A loop tyrosine stands out at the binding site of RsfS, a ribosomal silencing factor from Erysipelotrichaceae, where several side chains of a 79-residue minibinder gather around its ring. The starting binder lays its first helix across this loop and the neighboring strands, and adds contacts from a loop of its own. All structures and binding outcomes here are computational estimates, and none has been measured.

Target sequence: MSELLNLVRHTLEEKLAENIVTIDIRNVNAYTDYYVICTAKNPRHANSLVEFVEKEVTKNGFDVRLREGERESTWVLIDINEVVVHIFTEDARNTYRLEALWADQPQETL

Starting binder: MDEETYRKLKRAMLRAMKRYLENGDVEETVEELIEEMEEEGIDPEEVLEVIEKNPDKSFAQGPEEVTKKFKEELEEELQ

Co-folded model of the target and the binder:
Amino acid sequence: MSELLNLVRHTLEEKLAENIVTIDIRNVNAYTDYYVICTAKNPRHANSLVEFVEKEVTKNGFDVRLREGERESTWVLIDINEVVVHIFTEDARNTYRLEALWADQPQETL
Amino acid sequence: MDEETYRKLKRAMLRAMKRYLENGDVEETVEELIEEMEEEGIDPEEVLEVIEKNPDKSFAQGPEEVTKKFKEELEEELQ
């Protein structure tokens, strides 16, 4: 199990992100090993989750390569090399259905 | 492909995927992806070589129709 993956999942769980899903895309994506997808309660909570994830991964020696999404946006992504974190509000998650894009790949809820 | 170019390509593809899922416009999505690649100096021949080397993997990080259109546009640029 990736140290980065475990760190991201633990941080999100500890900070009360909802419906945390990990998708293993190593077989179909040349760039990324895992997507971690979660739901924030509101845009302010999403901003907080982004800040904690960035802080914790950086503190542990991992590099944030990209953050895409405006502050208080309904969908923010964070690229940390082998893990890409996607933080949605509930409505945005249901609207865009990113998980469905990779529905044929292994997924784990935690 | 060197590591810096790889990171730039991945960034462009993640932005394209998000934009596509938000707006649903395949042509605009691929056009913007190609424009970003050109701005970053990413060689379309090099991208096609990586795609061909990994036929079971998606470089567009997204829907099949975006990946197909992207590959078509790259092939046209090399003619």

Each variant is made from, and compared with, the best design so far, called the parent.

## Variant 1: R7Y and M17Q

Binder Arg7 lies against the like-charged target Arg65, while binder Met17 touches target Trp75 and Leu98. Swapping both is predicted to be advantageous, and the variant becomes the parent. Tyr7 still rests on Arg65, and Gln17 hydrogen-bonds to target Tyr35 and Trp102 while touching Leu98 and Leu101. Relief of repulsion and the new bonds may both contribute.

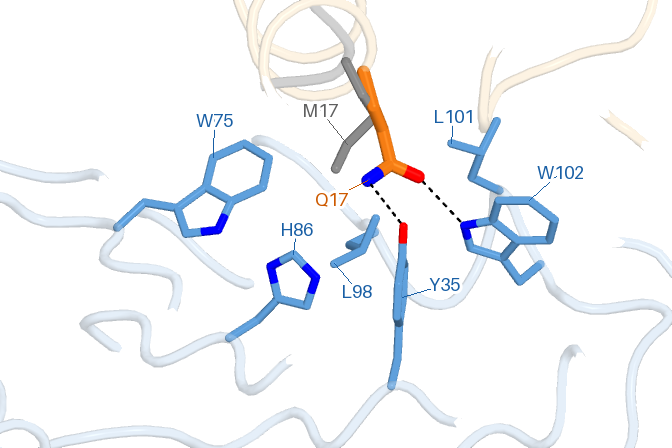
M17Q near target Tyr35, Leu98 and Trp102, with the old side chain gray, the new one orange and target residues blue. Throughout, dashed lines are the polar contacts of just the one model drawn; a bond that most other predictions lack is treated as absent in the text.

## Variant 2: E22Q and T67N

Binder Glu22 touches target Tyr96, whereas Thr67, in the binder's fourth helix, has no lasting target contact. The pair is predicted to be advantageous and is carried forward. Neither position changes partners, but binder Lys18 gains a hydrogen bond to the backbone of target Trp75, and binder Leu14 loses target Val84. The benefit may be indirect.

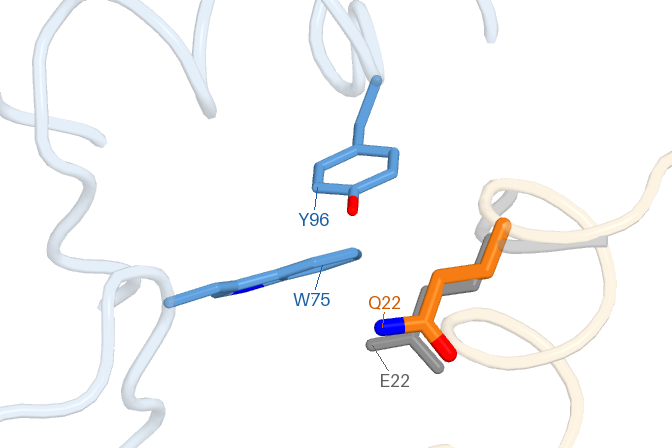
E22Q beside target Trp75 and Tyr96.

## Variant 3: F59Y

Phe59, in the binder's loop, rests on target Ala30 and Tyr31 and hydrogen-bonds to the latter through its backbone. Tyrosine is predicted to be tolerated, with no clear gain, so the parent stays. The ring keeps both partners, although the backbone bond is lost. The added hydroxyl appears to offer nothing useful.

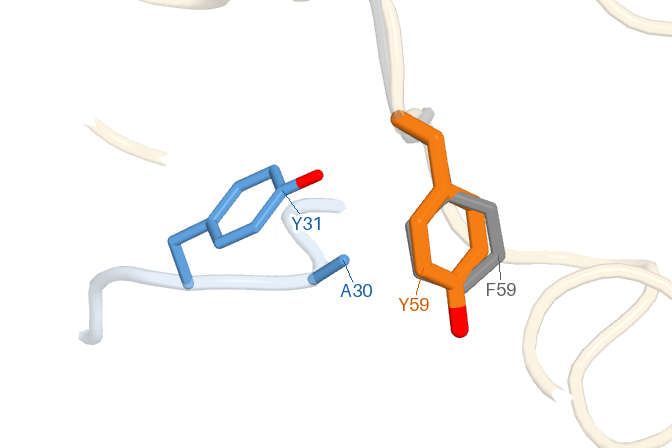
F59Y beside target Ala30 and Tyr31.

## Variant 4: R11A

Arg11, in the binder's first helix, leans on target Leu66. Trimming it to alanine is predicted to be advantageous, and the swap is kept. Ala11 scarcely reaches Leu66, but binder Leu14 regains target Val84. Removing a long, charged side chain may let the helix settle better against the strands.

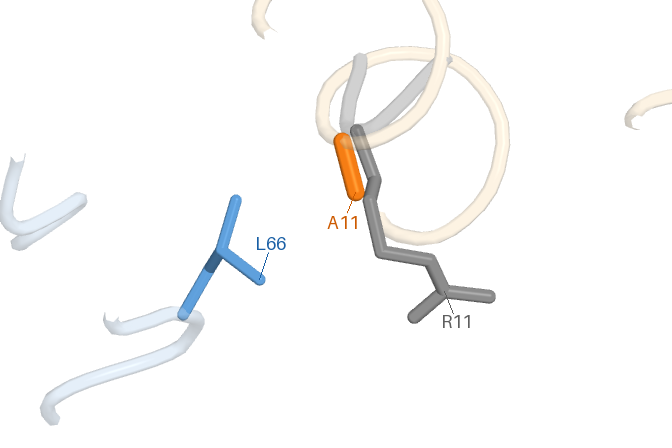
R11A next to target Leu66.

## Variant 5: L14W and R15K

Binder Leu14 sits on the target's strand residues Leu77, Asp79 and Val84, and binder Arg15 forms a salt bridge with target Glu68. Together the swaps are predicted to be strongly damaging. Trp14 reaches target Leu66 and His86, but Lys15 loses the bridge, and binder Leu9 and Met13 leave target Tyr31. The bulky indole may displace the helix, though the lost bridge could also be responsible.

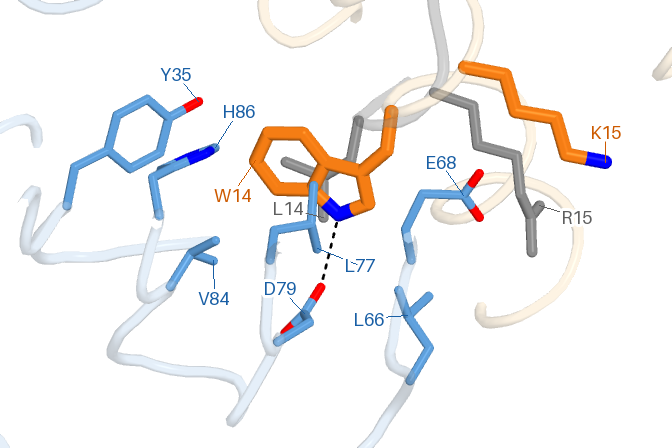
L14W and R15K among target Leu66, Glu68, Leu77, Val84 and His86.

## Variant 6: R15H and Q17F

Binder Arg15 pairs with target Glu68, and binder Gln17 bonds to target Tyr35 and Trp102. This combination is predicted to be severely damaging. His15 retains a hydrogen bond to Glu68 without the salt bridge. Phe17 touches target Tyr35, Leu98 and Leu101 but lacks glutamine's hydrogen-bonding groups. Poorer polar pairing at either position could explain the result.

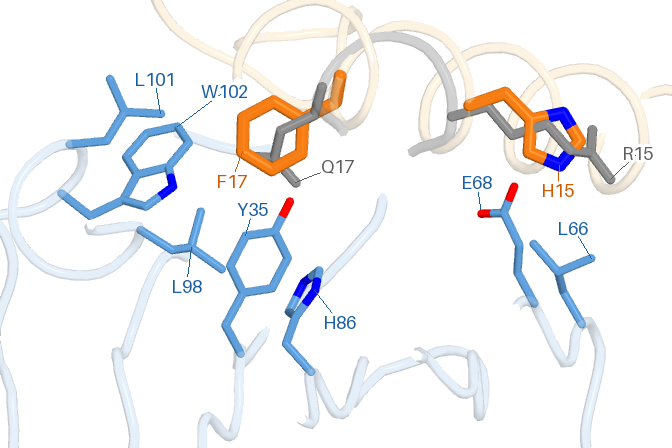
Q17F and R15H with target Tyr35, Glu68 and Trp102.

## Variant 7: K10W

Binder Lys10 lies along target Tyr31, forms a salt bridge with Asp79, and hydrogen-bonds to Thr32 and the Asn81 backbone. Tryptophan here is predicted to be strongly damaging. It touches target Asn29, Tyr31 and Thr32 but makes none of those polar links, suggesting that ring packing cannot replace a well-placed ammonium group.

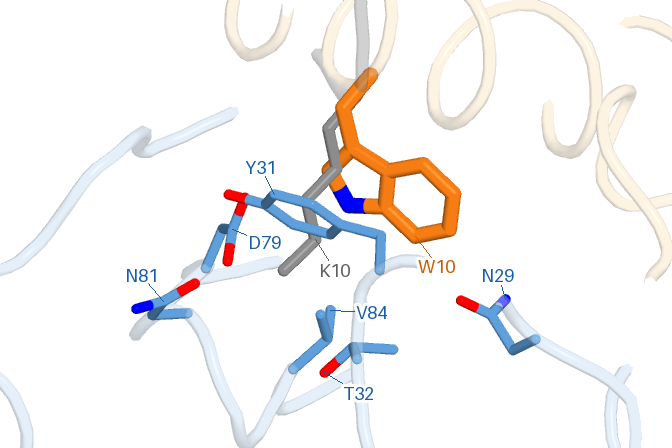
K10W among target Tyr31, Thr32, Asp79 and Asn81.

## Variant 8: Y7R and Q22E

Binder Tyr7 touches target Arg65 and bonds to Asn81, while binder Gln22 rests on target Tyr96. Restoring both starting residues is predicted to be damaging. Arg7 again puts positive charge beside Arg65, and binder Lys18 loses its bond to target Trp75. That bond appeared alongside Gln22, hinting at a connection, but neither swap is tested alone.

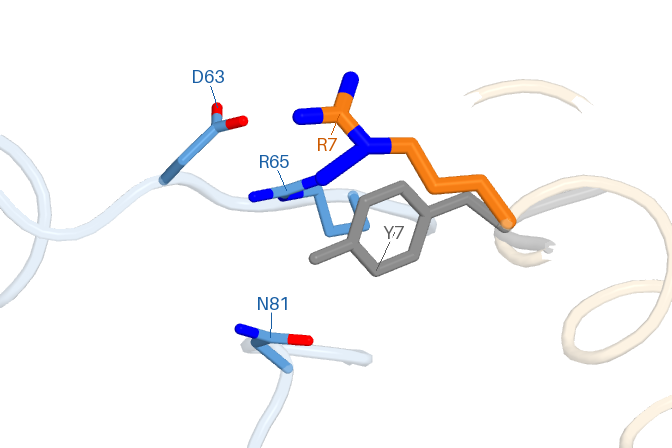
Y7R near target Asp63, Arg65 and Asn81.

## Variant 9: Y6Q and Q17S

Binder Tyr6 lies against target Tyr31 and bonds to its backbone, and binder Gln17 links target Tyr35 and Trp102. The two swaps are predicted to be damaging. Gln6 only grazes Tyr31, and Ser17 makes no lasting contact. Both are polar, but they probably lack the shape or reach to engage the same partners.

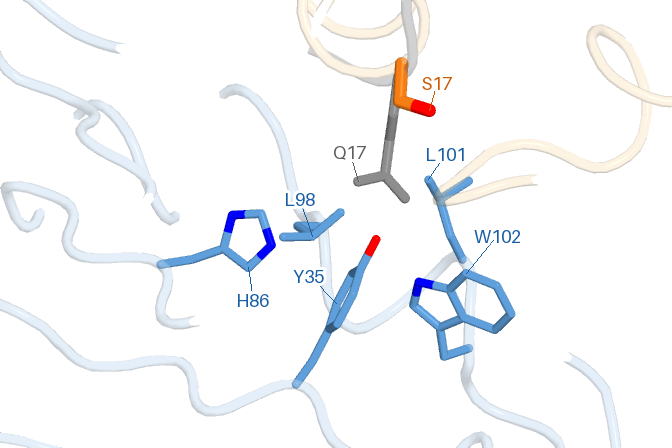
Q17S with target Tyr35, Leu101 and Trp102.

## Variant 10: Y6E and K18Y

Binder Tyr6 and Lys18 touch target Tyr31 and Trp75 respectively, each bonding to its partner's backbone. Replacing both is predicted to be highly damaging. Tyr18 preserves the Trp75 interactions, but Glu6 loses its hydrogen bond, and binder Leu14 and Gln17 lose contact with target leucines. The helix may sit less snugly, through either swap.

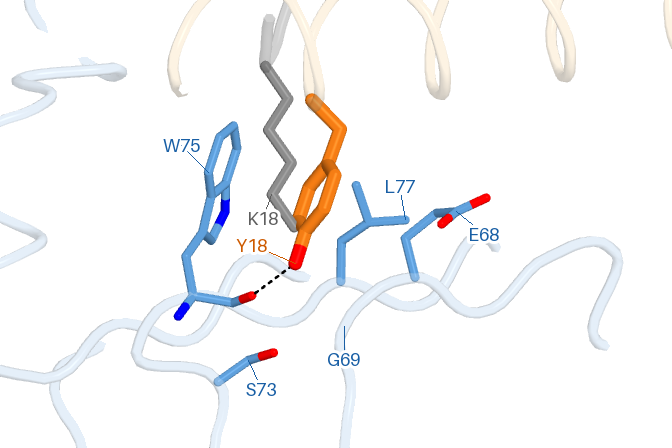
K18Y near target Glu68, Trp75 and Leu77.

## Variant 11: M13S

Binder Met13 is one of the helix residues surrounding target Tyr31. Serine is predicted to be strongly advantageous and joins the parent. Ser13 still touches Tyr31, while binder Leu14, Ser58 and Phe59 each shed a packing contact. The contacts do not explain the gain, though reduced crowding around the ring is one possibility.

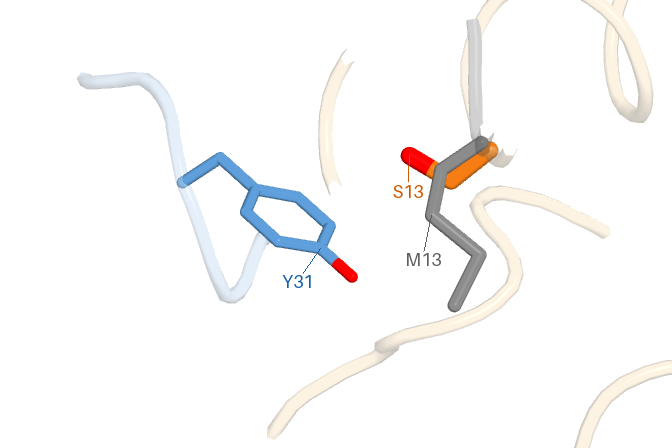
M13S beside target Tyr31.

## Variant 12: E3H and D56S

Binder Glu3 forms a salt bridge with target Arg65, and Asp56, in the binder's loop, just brushes target Asn27 and Val28. The pair is predicted to be tolerated, leaving the parent unchanged. His3 loses the bridge and Ser56 remains marginal, suggesting that these peripheral positions contribute little.

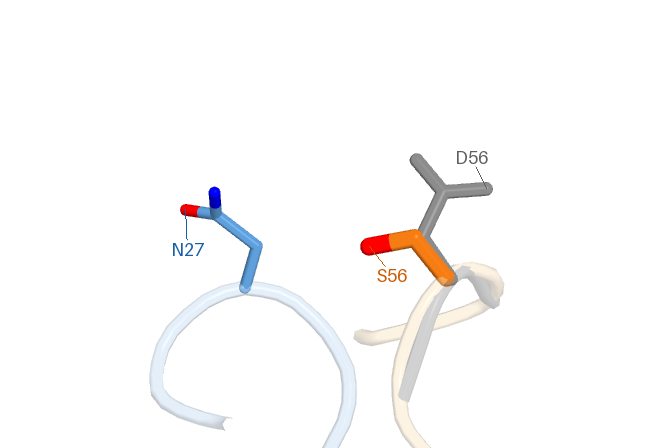
D56S near target Asn27.

## Variant 13: K10D

Binder Lys10 pairs its positive charge with target Asp79 and bonds to Thr32 and Asn81. Reversing that charge is predicted to be severely damaging. Asp10 still touches target Tyr31, but loses the polar links and sits close to Asp79. Repulsion probably compounds the loss already seen with tryptophan.

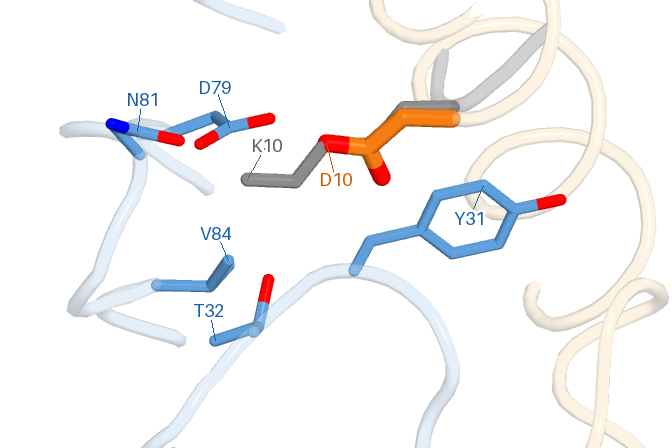
K10D among target Tyr31, Thr32, Asp79 and Asn81.

## Variant 14: E3R

Near the start of the binder's first helix, Glu3 pairs with target Arg65. This charge reversal is predicted to be tolerated, with no real change, and the parent keeps glutamate. Arg3 has no persistent target contact. A side chain at the helix end can plausibly turn away from a like charge.

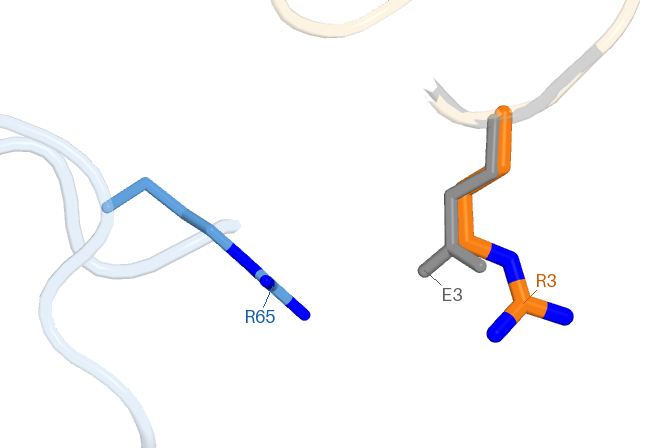
E3R near target Arg65.

## Variant 15: K18L

Binder Lys18 runs along target Trp75 and bonds to its backbone. Leucine is predicted to be strongly damaging. It keeps the packing but not the bond, while binder Leu14 and Arg15 lose packing against target Leu77 and Glu68. A long side chain with a hydrogen-bond donor may help position this stretch of helix.

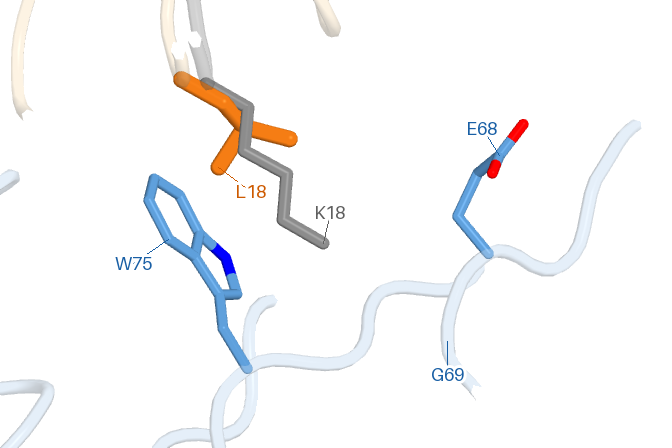
K18L beside target Glu68, Gly69 and Trp75.

## Variant 16: Q17V

Binder Gln17 reaches past target Leu98 and Leu101 to bond with Tyr35 and Trp102. A swap to valine is predicted to be highly damaging. Val17 loses both bonds and hardly reaches Leu101. This single swap suggests that glutamine's length, its amide, or both are important.

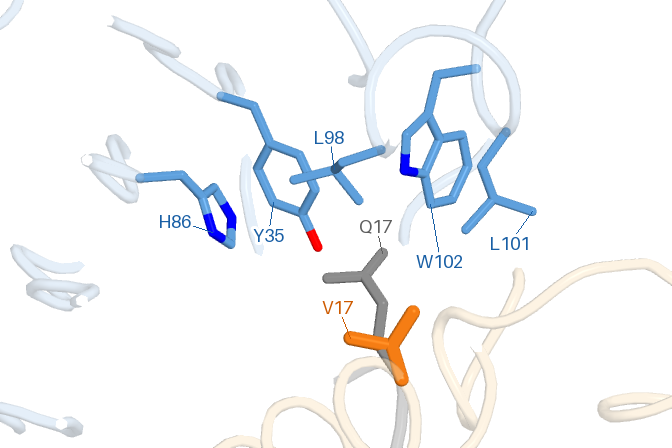
Q17V among target Tyr35, Leu98, Leu101 and Trp102.

## Variant 17: Q17I

Isoleucine replaces the same binder glutamine, the partner of target Tyr35 and Trp102. It too is predicted to be strongly damaging. Ile17 does contact target Leu101, but forms neither hydrogen bond. In keeping with valine and phenylalanine, nonpolar bulk seems a poor substitute for the amide.

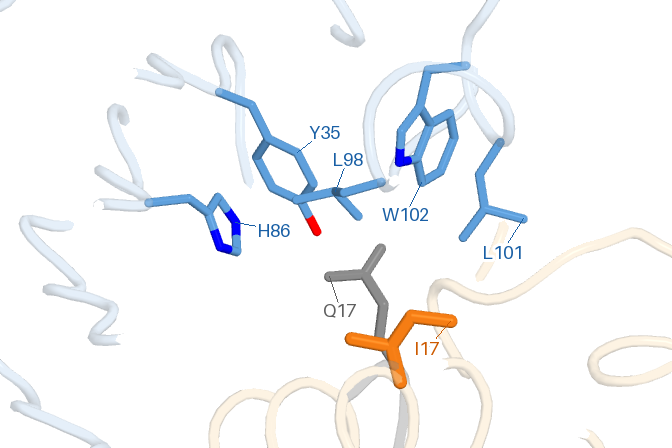
Q17I with target Tyr35, Leu101 and Trp102.

## Variant 18: F59L and Q61V

In the binder's loop, Phe59 touches target Ala30 and bonds through its backbone to Tyr31, while binder Gln61 hydrogen-bonds to target Asn29 and Tyr35. Changing both is predicted to be damaging. Leu59 keeps the old contacts and adds packing against Tyr31, whereas Val61 loses the bonds and only skims target Leu101 and Trp102. The missing amide is the likelier cause, although it is not isolated.

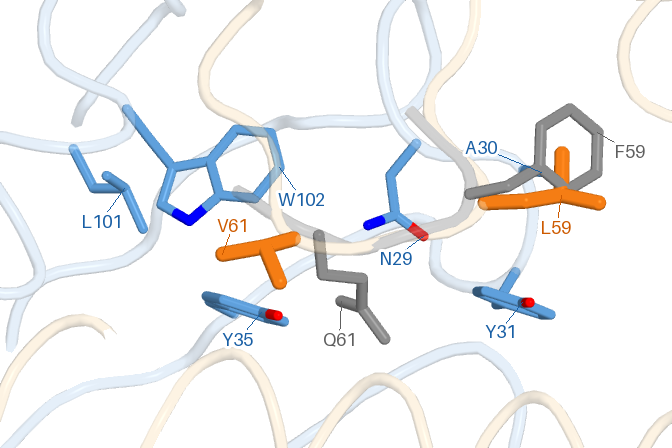
Q61V and F59L near target Asn29, Ala30, Tyr31 and Tyr35.

## The final design and the target's preferences

The best design is variant 11, which carries R7Y, R11A, M13S, M17Q, E22Q and T67N. Together these swaps are predicted to be strongly advantageous over the start, and the interface is modelled with confidence.

Final binder: MDEETYYKLKAASLRAQKRYLQNGDVEETVEELIEEMEEEGIDPEEVLEVIEKNPDKSFAQGPEEVNKKFKEELEEELQ

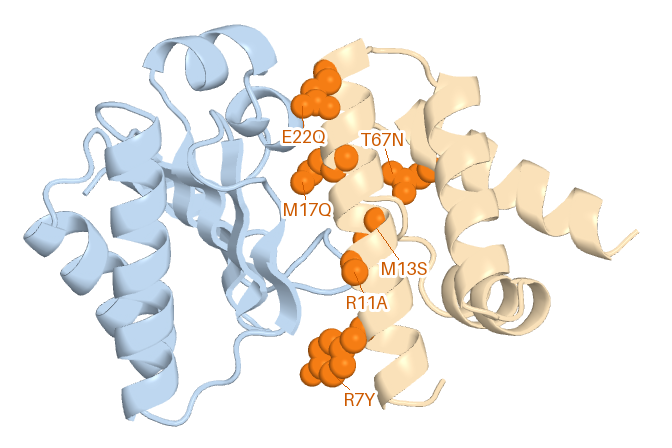
The final complex, with the target pale blue, the binder pale orange and side chains that differ from the start as orange spheres.

The predictions favor a first helix whose long side chains lie along the target and end in matched polar groups. Binder Lys10 serves target Asp79, Thr32 and Asn81; binder Gln17 links target Tyr35 and Trp102; and binder Lys18 reaches the backbone of target Trp75. Single swaps support all three, and also favor small residues at binder positions 11 and 13.

Paired swaps give less direct support for binder Tyr6 against target Tyr31, an uncharged Tyr7 beside target Arg65, Leu14 on the target's strands, Arg15 opposite target Glu68, Gln22 by target Tyr96, and Gln61 bonding to target Asn29 and Tyr35. Binder positions 3 and 56 appear permissive, and position 59 accepts either phenylalanine or tyrosine. The predictions disfavor an acidic or bulky aromatic residue at binder position 10, short or nonpolar residues at 17, leucine at 18 and, less certainly, a large ring at 14 or a positive charge at 7.